A binder for this site on a bacterial DUF3304 domain-containing protein faced a mixed chemical problem: exposed backbone that could take hydrogen bonds lay beside greasy helix side chains and scattered charges. Every structure here was computed, and every effect on binding was estimated from those models rather than measured.

Target sequence: MTHRLISSRRWTRRFIALFTLLTLTACDVTNDDRPDPNVAASSLAAYNFSPNGIHEFYVDGTWGSGVGLGSGGGSVCCVMIPRKWLEGLQVTIEWRRGDCSKGVDAEGKSNCRHDPEVPTKILKKTVPIEPYDEPDETQVFFLPHDEIRVYVTKYGAHSPHHPAGLGGARPLTDDEFNEFLQR

Starting 72-residue minibinder: MSDDENKVVFLFLLKLDGQKYLEVAELTFDEGGYDLETKKIIELDDDFEMPFQDLDSEEIKEKAQEDYRNRR

Each candidate was compared with the parent sequence, the best design up to that point. All mutations were in the binder, and residues belong to it unless identified as the target's.

### Candidate 1

F to V at position 10, D to N at position 17 and Q to E at position 53 gave a predicted gain. In the first strand, F10 had covered target A169, R170 and P171, whereas V10 reached only the proline. Neutral N17 gave up a loop salt bridge to target R149, and E53 kept the backbone hydrogen bond to target A169. These contacts did not explain the gain, though new packing by V24 and K39 against target L181 may have contributed. All three mutations were carried forward.

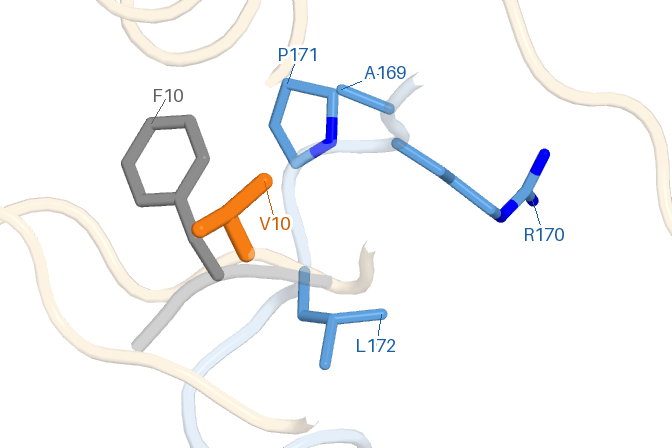
F to V at position 10 beside target A169, R170 and P171, with the old side chain gray, the new one orange and target residues blue. The close-ups each come from a single predicted structure, whose polar contacts are dashed; a bond that most other predictions lack is treated as absent in the text.

### Candidate 2

V to P at position 9 with V to F at position 10 was expected to help. P9 preserved the packing on target L172 and F177 and the backbone bond to the former, as proline can still accept a hydrogen bond. The restored ring again spanned target A169 through P171, a plausible benefit that could not be separated from proline's effect. This became the parent sequence.

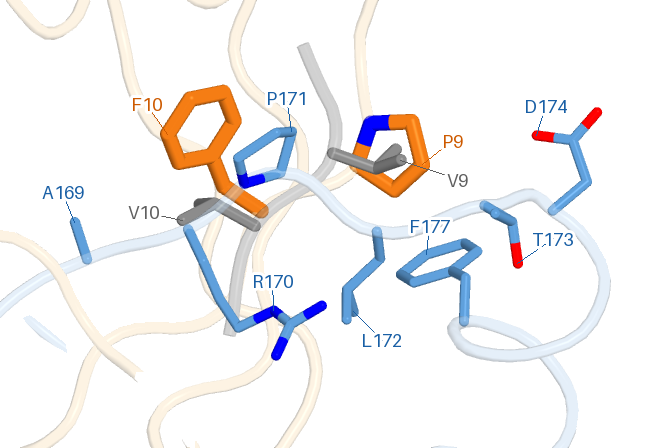
V to P at position 9 and V to F at position 10, with target A169 through D174 and F177.

### Candidate 3

Combining F to Y at position 12, V to M at position 24 and T to V at position 38 produced a large predicted loss. In the parent sequence, these strand residues had all contacted the target: F12 at its H158 and A169, V24 at its F177, F180 and L181, and T38 at its L69 and G70. The candidate could not be placed reliably, leaving the cause unresolved.

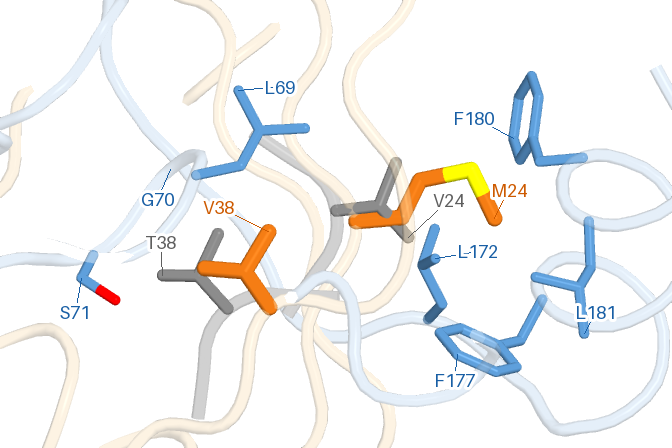
V to M at position 24 and T to V at position 38, with target L69, G70, F177, F180 and L181.

### Candidate 4

L to V at position 13 and K to V at position 15 were together expected to hurt. V13 retained the backbone bonds to target G167 and G168, and position 15 still only grazed that loop. Although valine generally suits strands, contacts slipped elsewhere: K39 left target L181, and P51 lost its hydrogen bond to target R170.

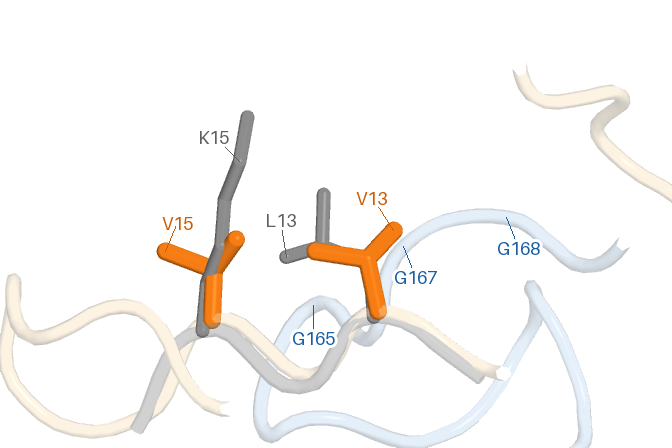
L to V at position 13 and K to V at position 15, near target G165, G167 and G168.

### Candidate 5

A large predicted loss followed F to L at position 10 and T to V at position 38. Leucine kept only target P171 of the ring's three partners, while V38 still lay against target L69 and G70. Reduced coverage may have mattered, but candidate 1 had improved despite the same reduction, so removing the T38 hydroxyl was also suspect.

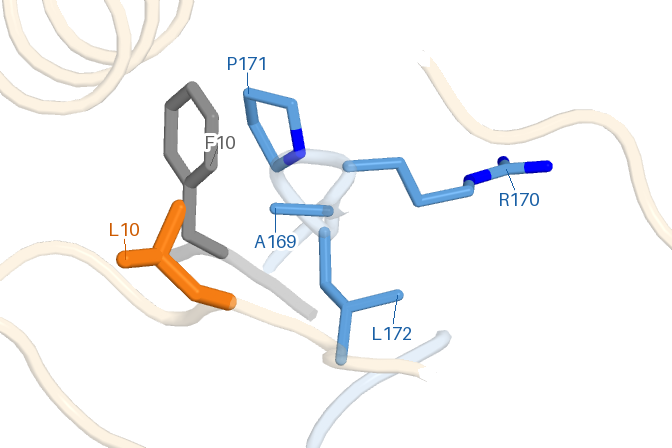
F to L at position 10, beside target A169 through L172.

### Candidate 6

M to Y at position 50 and D to K at position 54 left predicted binding about unchanged. In this binder loop, tyrosine retained methionine's packing on target R170 and F180 and added hydrogen bonds to target R170 and E176. K54 lost aspartate's contact with target P160. The effects may have cancelled or both been small, and neither mutation was kept.

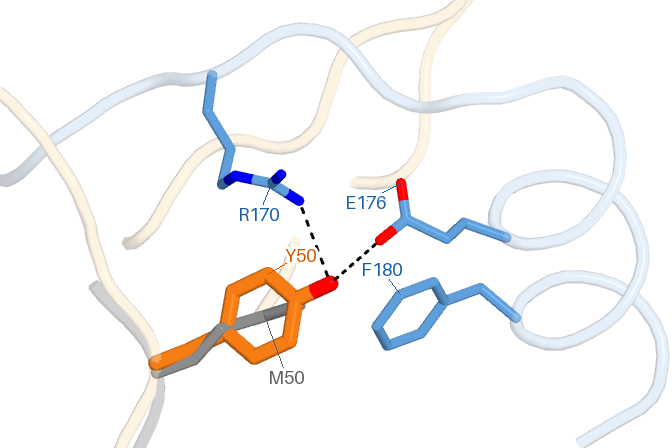
M to Y at position 50, with target R170, E176 and F180.

### Candidate 7

N to D at position 17 plus R to Y at position 71 brought a predicted gain. Aspartate turned a hydrogen bond with target R149 back into a salt bridge. In the binder's helix, R71 had bonded to target D174 and the backbone of target L172, whereas Y71 found no lasting partner. The restored charge pair seemed the likelier benefit, though it was not tested alone. Both mutations entered the parent sequence.

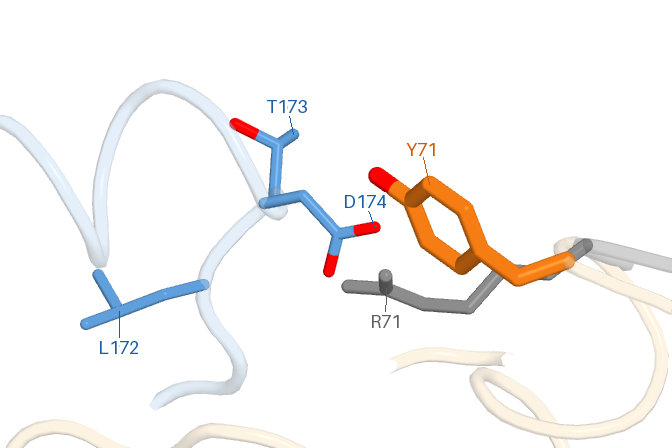
R to Y at position 71, near target L172, T173 and D174.

### Candidate 8

L to I at position 11 with K to F at position 15 was expected to hurt considerably. I11 kept leucine's backbone bond to target R170 and packing on target L172 and F180, and F15 remained as peripheral as lysine. Loop contacts rearranged, with F52 leaving target R170. Isoleucine's branching may have fitted less well, but the contacts hardly accounted for so large a change.

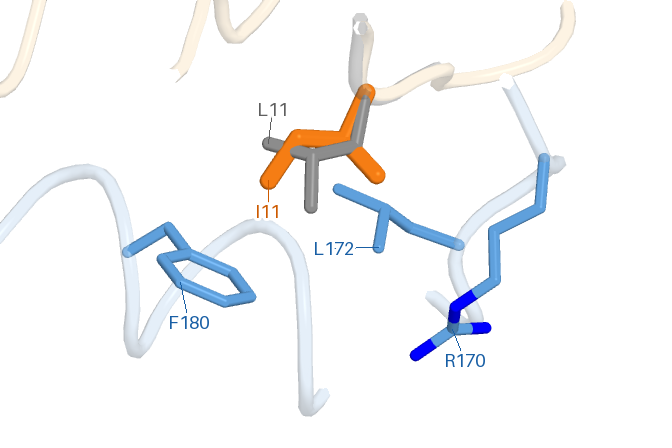
L to I at position 11, with target R170, L172 and F180.

### Candidate 9

F to V at position 10, L to K at position 14 and L to I at position 16 led to a large predicted loss. L14 had rested on target F49, and L16 on target L143, Y151 and L166. Neither replacement held a contact, V10 merely brushed the target, and the binder shifted. Putting a charge into a nonpolar contact was one plausible cause.

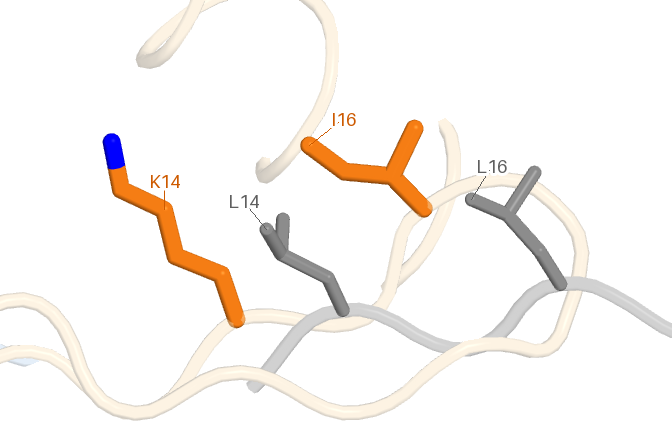
L to I at position 16 and L to K at position 14, with the old binder laid onto the new pose and no target residue close enough to draw.

### Candidate 10

For F to Y at position 12 and D to M at position 56, the predicted loss was large. Y12 still met target H158 and A169, while M56 lost only a glancing approach to target P160. P51, D54 and K63 also lost contacts. Both candidates carrying Y12 fared badly, suggesting a poorly accommodated hydroxyl, although neither isolated it.

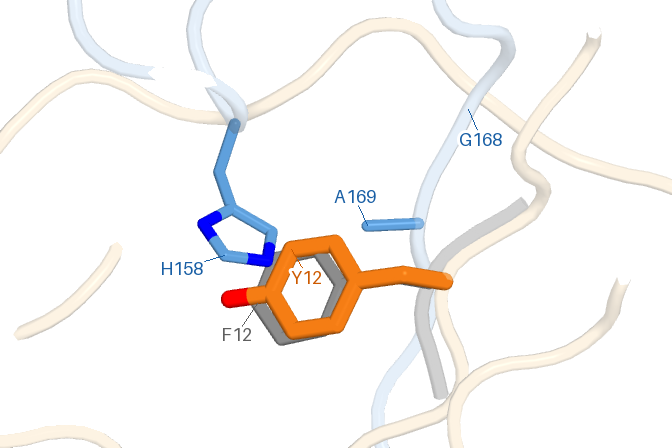
F to Y at position 12, beside target H158, G168 and A169.

### Candidate 11

Changing L to F at position 13 and K to T at position 15 gave a predicted loss. F13 kept the backbone bond to target G168 but lost the packing there and the bond to target G167. T15 gained a backbone bond to target L166. The bulkier ring may have disturbed the strand's fit along these glycines.

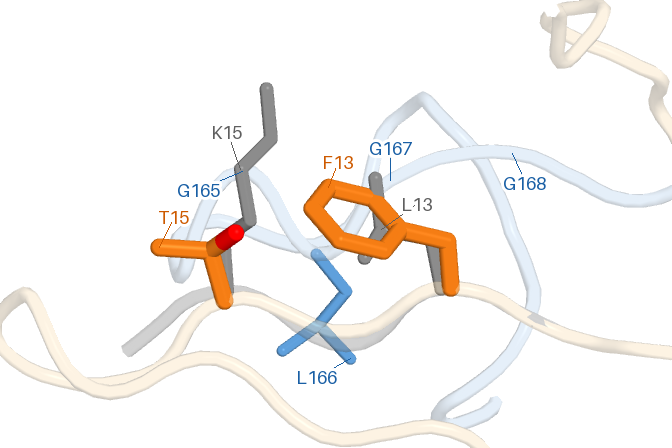
L to F at position 13 and K to T at position 15, along target G165 through G168.

### Candidate 12

I to V at position 41 and E to D at position 43 were expected to hurt substantially. Each removed one carbon from a third-strand side chain. V41 kept target F49 but lost target L69, while D43 kept the hydrogen bond to target H145 but lost target P144. With the chemistry conserved, reach probably mattered at one or both positions.

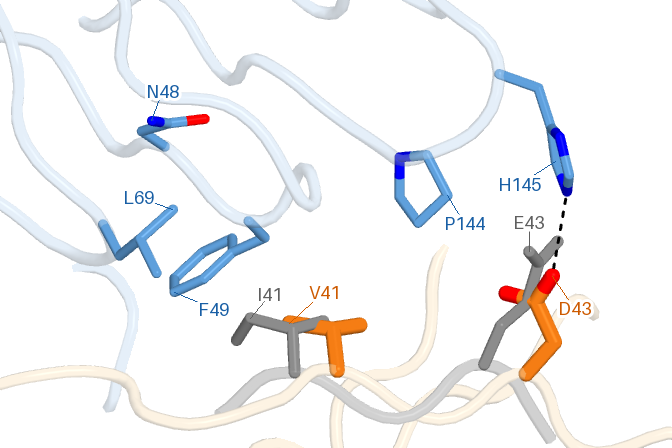
I to V at position 41 and E to D at position 43, with target F49, L69, P144 and H145.

### Candidate 13

L to S at position 14, F to Y at position 52 and L to E at position 55 resulted in a large predicted loss. Previously, L14 had contacted target F49, F52 had covered target G168 through R170, and L55 had been marginal. All three replacements were more polar and may have weakened hydrophobic packing, but no dependable binding arrangement emerged to check this.

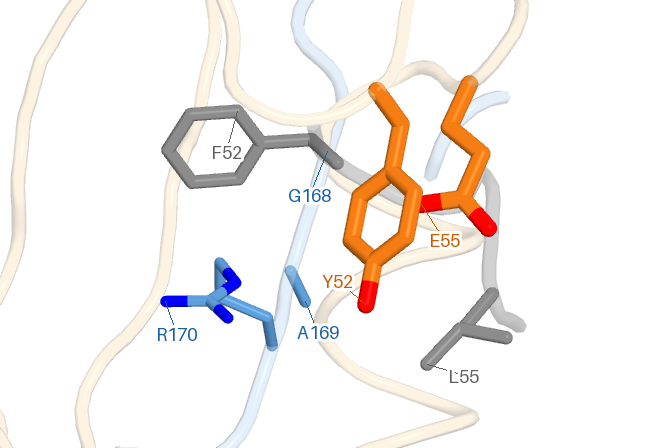
F to Y at position 52 and L to E at position 55, laid onto the earlier design's pose near target G168, A169 and R170.

### Candidate 14

S to H at position 2 with K to M at position 40 was expected to hurt. Position 2 made no consistent contact either way. In the third strand, K40 had donated hydrogen bonds to the backbone of target L181 and R183. Methionine cannot do that, and its packing on target F180 and L181 apparently did not compensate.

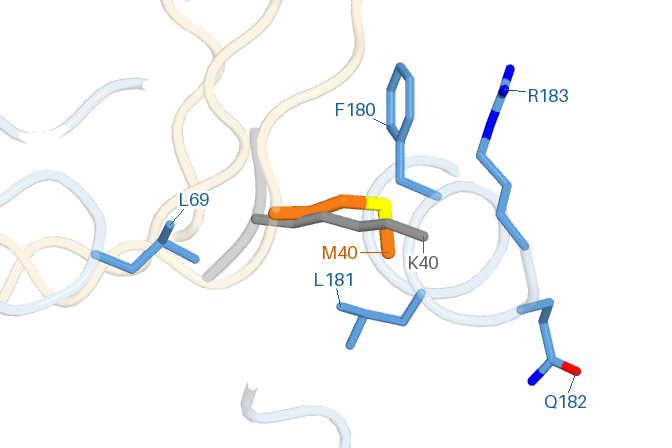
K to M at position 40, near target F180 through R183.

### Candidate 15

P to Y at position 51 and D to W at position 67 were predicted to be roughly neutral. From the helix, W67 extended aspartate's contact with target P171 to target L172 and T173, adding a hydrogen bond to the leucine's backbone. Y51 lost proline's backbone hydrogen bond to target R170, possibly offsetting this. Neither mutation was kept.

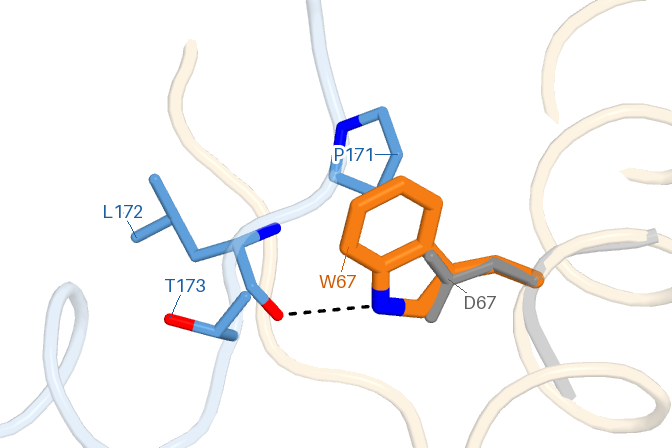
D to W at position 67, beside target P171, L172 and T173.

### The overall best

Candidate 7 ranked best, with a large predicted gain over the start. Its net mutations were V to P at position 9, Q to E at position 53 and R to Y at position 71.

Final sequence: MSDDENKVPFLFLLKLDGQKYLEVAELTFDEGGYDLETKKIIELDDDFEMPFEDLDSEEIKEKAQEDYRNYR

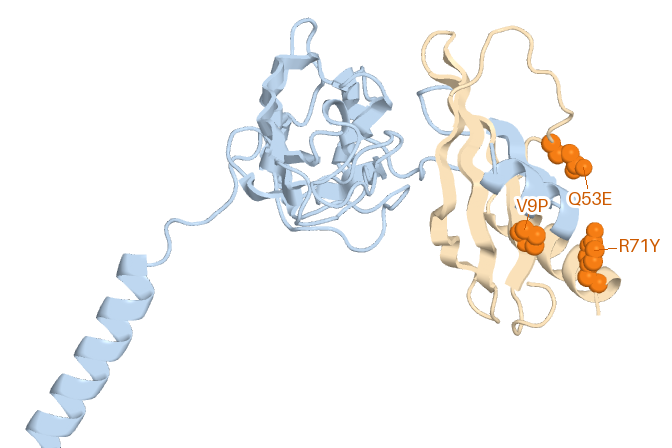
The final complex, with the target pale blue, the binder pale orange and side chains that differ from the start as orange spheres.

The predictions favored a first strand whose backbone paired with the target through P9, L11 and L13, with phenylalanine at positions 10 and 12 and leucine at 11, 13, 14 and 16. Nonpolar L22 and V24 covered the target's helix, and F52 lay over target G168 through R170. Around this core, the models favored an acid at 17 facing target R149, threonine at 38, a hydrogen bond donor at 40, and the full reach of I41 and E43.

Because mutations came in groups, individual preferences remained inferences. The predictions argued against polar residues at 14, tyrosine at 12, valine at 38, reshaping the first-strand leucines and shortening the side chains at 41 and 43.